The target is a phage tail protein from Bacillota.

Target sequence: MAIAGFNGSVKIGAATTVSDIENWSLDIEAETLESNPFDGNGWRSAVAGIKGWSGSFEGTWKVSADTTGQKALQDALLAGTTLELRFYTNVTNYYSGTAYLTSMNVETPADDLVRITFDFQGTGALAYT

Starting binder sequence: SILVSDESFDRLVVEGRAEMRERFRRSGRPASRVFELRSVAGVRHTLTFRVYEDGSVSQTLRA

Computed backbone of the complex, before any changes:
Amino acid sequence: MAIAGFNGSVKIGAATTVSDIENWSLDIEAETLESNPFDGNGWRSAVAGIKGWSGSFEGTWKVSADTTGQKALQDALLAGTTLELRFYTNVTNYYSGTAYLTSMNVETPADDLVRITFDFQGTGALAYT
Amino acid sequence: SILVSDESFDRLVVEGRAEMRERFRRSGRPASRVFELRSVAGVRHTLTFRVYEDGSVSQTLRA
């Protein structure tokens, strides 16, 4: 299941909005494991397996100015540490969880603003508030 | 692999992007360069610089 946010925000924790983020995408996956008991009469049976979440968010590059937001994300990627991320769908509601930053891409188009994209991989539960 | 701190990472980014611009100026063709990094925390990364046919430049830092 994929969820995209075009008009929301991304925060580190409760208080720190990551500057100039324009969209986010959150993929939520659930594995199923096959269980086929002999008395299942030939029908396929399954149980829930491991759940995961990952995704990306992007916007205008502000690493040098946004020291608590974009710079902190770059620092966490380089250090291999986790952050609490919040993906707001409106001013009140959000998905949240602990994540690693897995990739950062900075692109300089010839005639447009400098773009930055962060990819993340969740570790542990994803909550909805 | 190259050991990086905040300051040396910033310098590498400046140098890598400059290399891409210079290679494009000389040839007019796409180019790329990959660095293998190690942060002061011991975490390994790849840092890839690219220049595209339109002269735009990118860098990608991947864990």

All structures and binding effects here are computed rather than measured, so however plausible, they remain predictions.

Would changing the binder's phenylalanine 9 to proline, serine 39 to glycine and arginine 62 to leucine likely compromise its hold on the target?

Prediction: Yes, severely, so the starting design remains the parent, the best design so far. Phe9 rests against target Gln74 and Leu78, Ser39 hydrogen-bonds to the backbone of that leucine, and Arg62 makes little contact. The variant cannot be placed reliably on the target. Proline may disrupt the first helix, but its effect is not isolated.

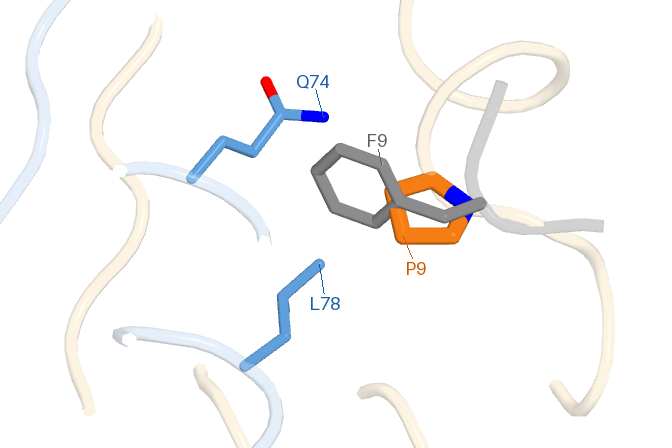
Phenylalanine 9 to proline, with the old side chain gray, the new one orange, and target Gln74 and Leu78 blue. The close-ups each come from a single predicted structure, whose polar contacts are dashed; the description keeps to bonds found in a majority of the models.

Can glutamine 59 to histidine be regarded as beneficial for engaging the target?

Prediction: Yes, and this variant becomes the parent. Either residue, in the binder's fourth strand, touches target Val106 and pairs with its backbone. The gains appear in the first helix: Asp6 meets target Asp75, Phe9 reaches target Met104, and Asp10 forms a salt bridge with target Lys71. Histidine may help indirectly by seating that helix better.

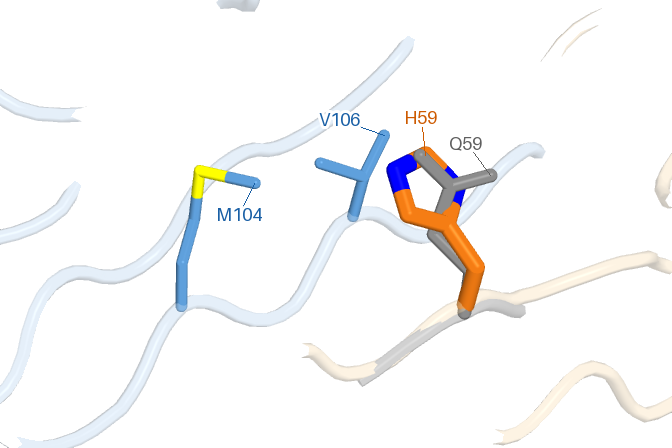
Glutamine 59 to histidine, beside target Met104 and Val106.

How should we characterise the effect of alanine 18 to arginine, serine 32 to glutamate and histidine 45 to leucine?

Prediction: Favourable; modelled binding improves, and all three are carried forward. Positions 18 and 32 make no lasting target contact before or after. In the third strand, Leu45 gives up histidine's hydrogen bonds to the backbone of target Leu77 and Leu78 but still nestles against both. A better hydrophobic match is a plausible reason, though the other substitutions may contribute.

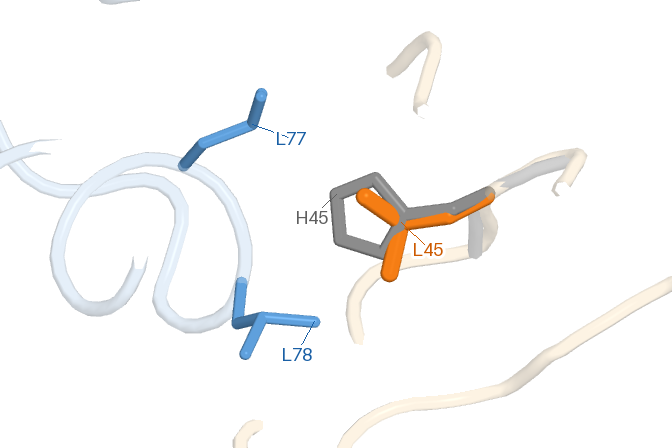
Histidine 45 to leucine, beside target Leu77 and Leu78.

Where does the leucine 45 to isoleucine variant land relative to the parent?

Prediction: Below it, so leucine stays. Leu45 touches target Leu77 and Leu78, whereas isoleucine reaches only Leu78, and binder Asp10 loses its salt bridge. Both side chains are hydrophobic, so shape probably matters: isoleucine branches closer to the backbone.

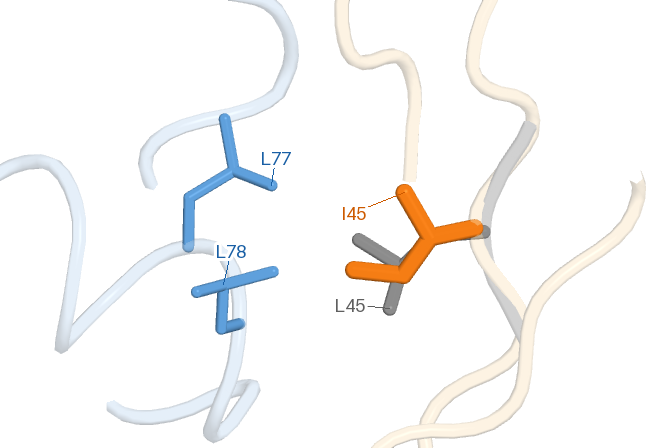
Leucine 45 to isoleucine, beside target Leu77 and Leu78.

Would aspartate 10 to serine, histidine 59 to leucine and leucine 61 to histidine likely loosen the binder's grip?

Prediction: Yes, greatly, and the parent stands. No dependable bound arrangement emerges. In the parent, Asp10 bonds to target Lys71 and Gln74, His59 lies against target Val106, and Leu61 sits among target Leu77, Leu78 and Met104. Removing the charge or putting a polar ring in that greasy patch could each be costly.

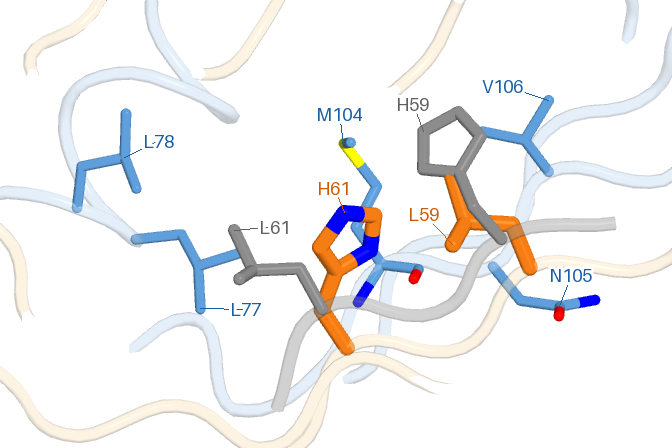
Leucine 61 to histidine and histidine 59 to leucine, with target Leu77, Leu78 and Met104 through Val106.

Can phenylalanine 9 to leucine, serine 39 to tyrosine and threonine 60 to serine be considered beneficial?

Prediction: No, together they are strongly detrimental and are dropped. Leu9 keeps target Leu78 but misses Gln74. Tyr39, in the second strand, still touches target Leu78 without bonding to its backbone, and Ser60 likewise touches target Asn105 without threonine's hydrogen bond. These losses may add up.

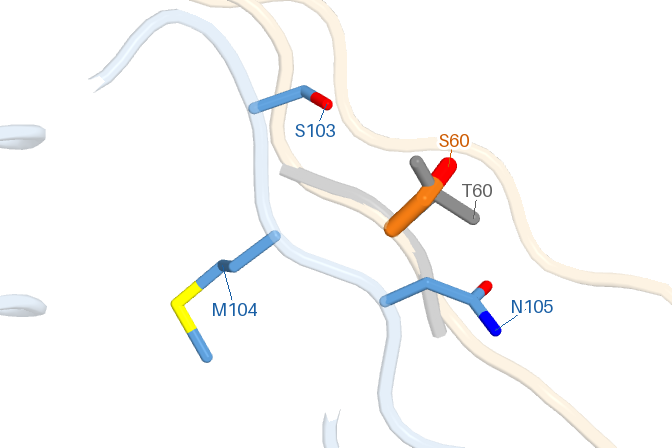
Threonine 60 to serine, beside target Ser103, Met104 and Asn105.

What is the effect of tyrosine 52 to arginine on binding?

Prediction: Neutral; expected binding is about the same, and the parent is kept. Tyr52, in the third strand, has no steady partner, while arginine forms a salt bridge with target Glu107. Meanwhile binder Arg62 loses touch with target Ser103. A new charge pair need not bring a net gain, perhaps because water competes for both charges.

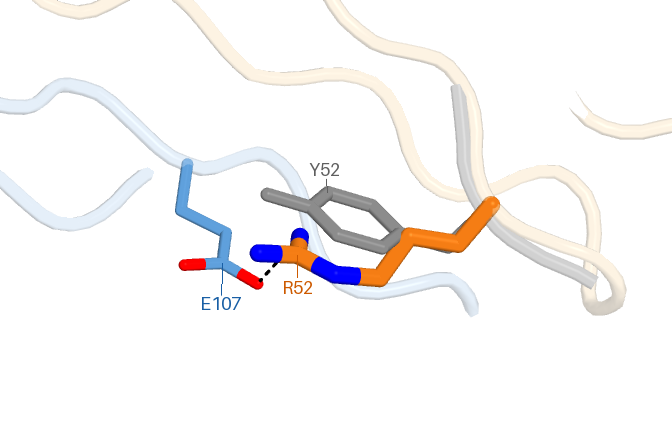
Tyrosine 52 to arginine, beside target Glu107.

Where does a variant with aspartate 6 to proline, arginine 17 to tryptophan and serine 39 to threonine land?

Prediction: On par with the parent, which stays. Pro6 removes a negative charge near target Asp75. Trp17 exchanges hydrogen bonds to target Val106 and Thr108 for surface contact along that stretch, while Thr39 preserves the bond to the backbone of target Leu78. Gains and losses may cancel.

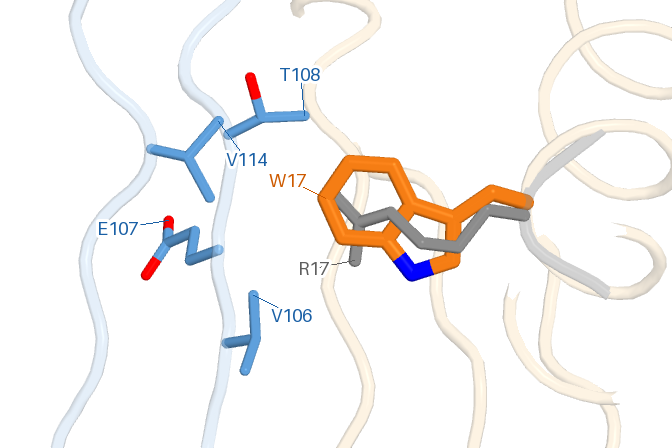
Arginine 17 to tryptophan, with target Val106, Glu107, Thr108 and Val114.

Would histidine 59 to leucine, leucine 61 to isoleucine and arginine 62 to threonine likely compromise the hold?

Prediction: Yes, by a wide margin, and none is kept. The fourth strand retains its backbone bonds to target Met104 and Val106, but Ile61 loses target Leu78 and Thr62 only grazes target Ser103. Binder Asp10 also loses both its partners. Backbone pairing alone seems insufficient.

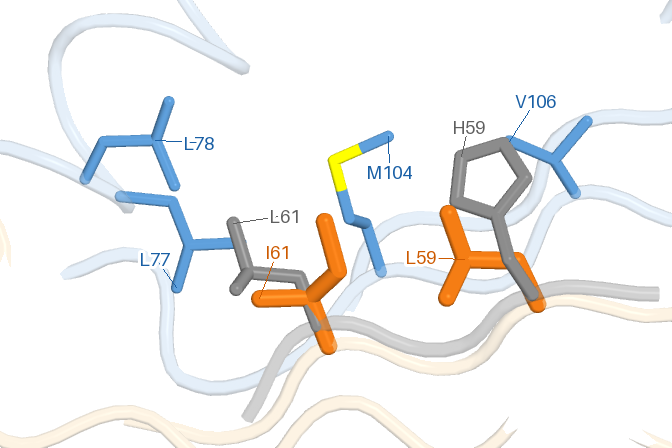
Leucine 61 to isoleucine and histidine 59 to leucine, with target Leu77, Leu78, Met104 and Val106.

Can alanine 63 to glutamine be counted as a benefit?

Prediction: No, it is inconsequential, and alanine stays. The binder's last residue bonds backbone to backbone with target Thr102 either way, which probably explains why a longer side chain matters little.

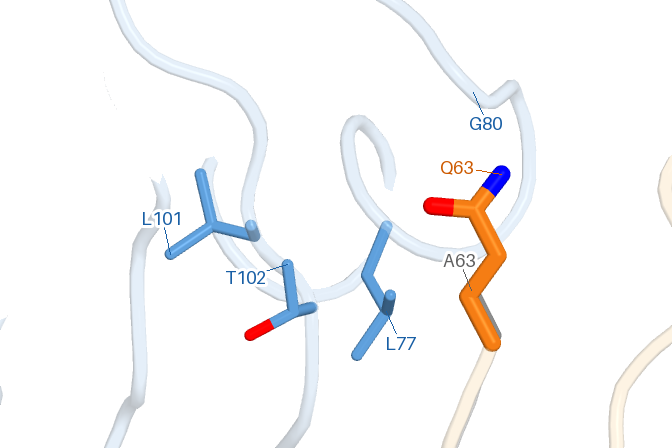
Alanine 63 to glutamine, with target Leu77, Gly80, Leu101 and Thr102.

How would you characterise the effect of glutamate 36 to proline?

Prediction: Neutral; computed binding is essentially unaltered, and the parent is retained. Neither residue at this second-strand position makes sustained contact with the target. Proline often disturbs strands, yet appears tolerated here.

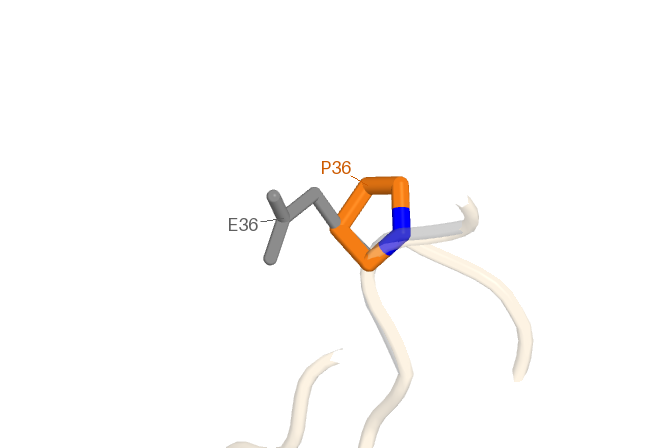
Glutamate 36 to proline, with no target residue near enough to draw.

Where do aspartate 6 to proline, arginine 17 to lysine and tyrosine 52 to arginine place a variant relative to the parent?

Prediction: Above it, making this the new parent. Pro6 removes the like-charge pairing with target Asp75, Arg52 bridges to target Glu107, and Lys17 gives up arginine's hydrogen bonds, merely brushing target Thr108. Binder Phe9 also regains target Met104. Since Arg52 alone and Pro6 in other company brought no gain, the benefit may depend on the combination.

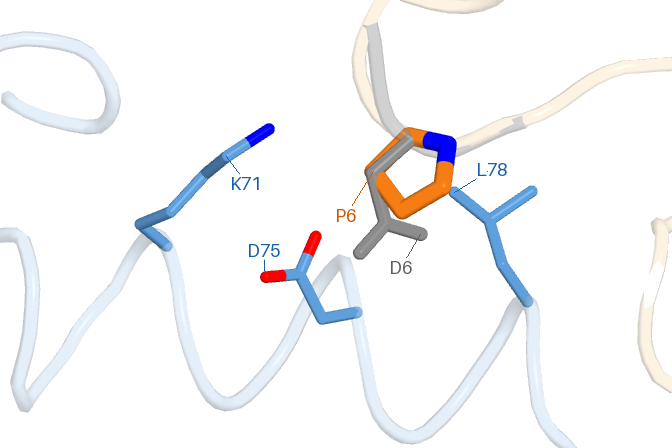
Aspartate 6 to proline, beside target Lys71, Asp75 and Leu78.

Would phenylalanine 9 to tyrosine, leucine 61 to isoleucine and alanine 63 to serine likely weaken the hold?

Prediction: Unlikely; it probably stays the same, and the parent is unchanged. Tyr9 loses target Met104 but keeps an aromatic ring against Gln74 and Leu78. Ile61 again loses target Leu78, and Ser63 preserves the backbone bond to target Thr102. This suggests that Ile61 alone does not explain the earlier steep decline.

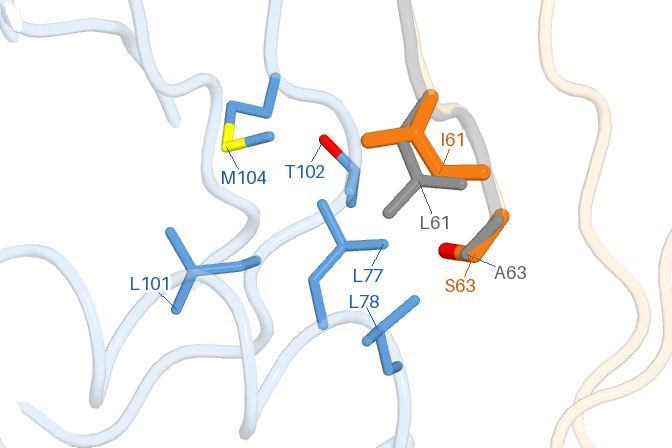
Leucine 61 to isoleucine and alanine 63 to serine, with target Leu77, Leu78, Leu101, Thr102 and Met104.

Can proline 6 to arginine, phenylalanine 9 to valine and leucine 45 to histidine be regarded as helpful?

Prediction: No, the set is highly detrimental and is discarded. Arg6 gains a salt bridge with target Asp75, and His45 a hydrogen bond to the backbone of target Leu78. However, Val9 loses target Gln74 and Met104, and binder Ser39 loses its hydrogen bond. The new polar contacts apparently cannot make up for the poorer fit.

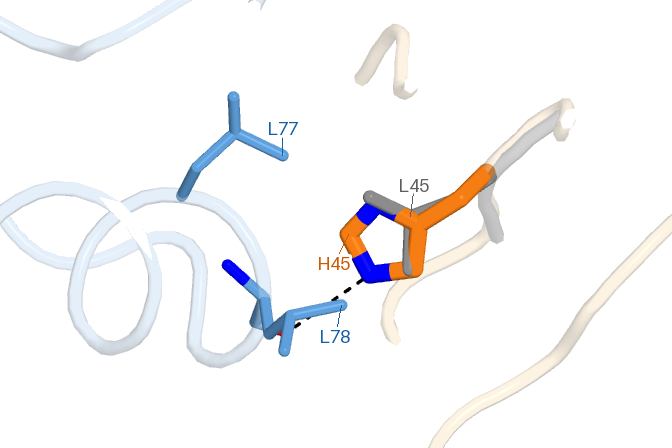
Leucine 45 to histidine, beside target Leu77 and Leu78.

What effect do proline 6 to methionine, phenylalanine 9 to leucine and arginine 62 to glutamate have?

Prediction: Very unfavourable; modelled binding suffers badly, so the parent remains. Met6 settles against target Asp75 and Leu78, but Leu9 keeps only Leu78, Glu62 scarcely reaches target Ser103, and binder Asp10 loses its bonds. Losing the ring at position 9 again accompanies a large decline, though never as a lone substitution.

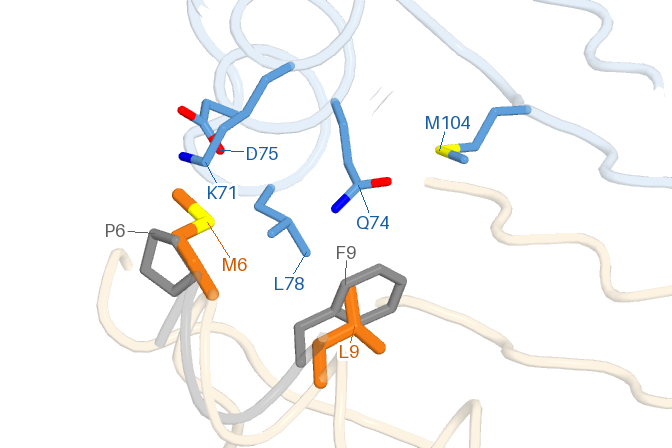
Proline 6 to methionine and phenylalanine 9 to leucine, with target Lys71, Gln74, Asp75, Leu78 and Met104.

Where does the variant with proline 6 to alanine, alanine 41 to leucine and threonine 60 to isoleucine land?

Prediction: Below the parent, so it is set aside. Position 6 still makes only glancing contact, and loop residue 41 still touches target Ala79. Ile60 lies against target Asn105 but lacks the hydroxyl to bond with it, a possible cause of the decline.

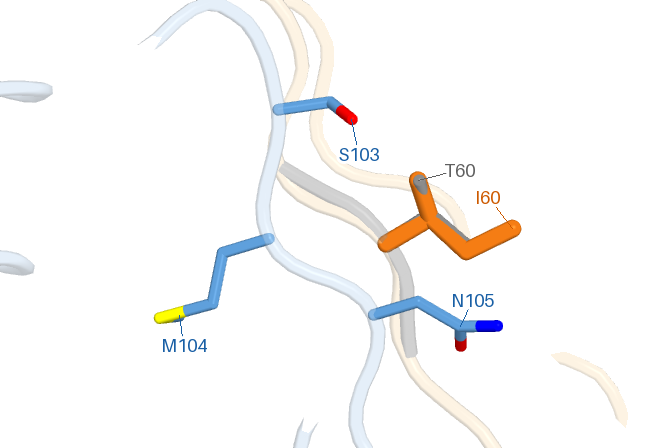
Threonine 60 to isoleucine, beside target Ser103, Met104 and Asn105.

The best design overall, predicted to bind far better than the start, carries Pro6, Lys17, Arg18, Glu32, Leu45, Arg52 and His59.

Final sequence: SILVSPESFDRLVVEGKREMRERFRRSGRPAERVFELRSVAGVRLTLTFRVREDGSVSHTLRA

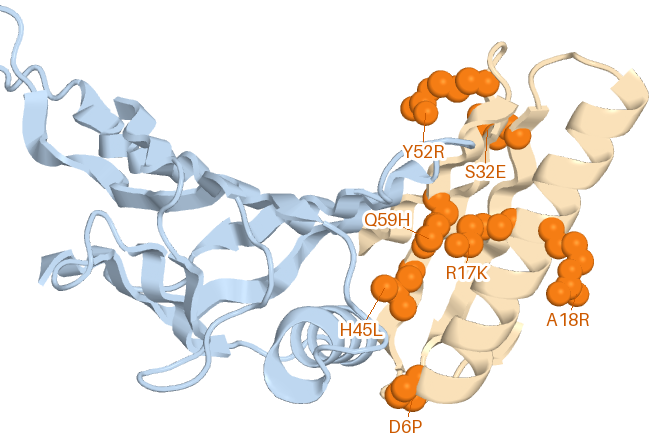
The final complex, with the target pale blue, the binder pale orange, and side chains that differ from the start as orange spheres.

What, then, does this target want? The predictions favour a binder strand whose residues 57, 59, 61 and 63 pair with the backbone of target Thr108, Val106, Met104 and Thr102, with histidine preferred to glutamine at 59. They also favour covering target Leu77, Leu78 and Met104 with an aromatic ring at binder position 9, leucine at 45, and leucine or perhaps isoleucine at 61.

Around that core, the favoured binder has Asp10 facing target Lys71, a small hydroxyl side chain at 39 for the backbone of target Leu78, and Thr60 for target Asn105. Pro6, Lys17 and Arg52 are favoured as a set. The predictions argue directly against isoleucine at 45 and, from combined substitutions only, against a nonaromatic residue at 9, leucine at 59, histidine at 61, and losing the hydrogen bonds at 39 and 60.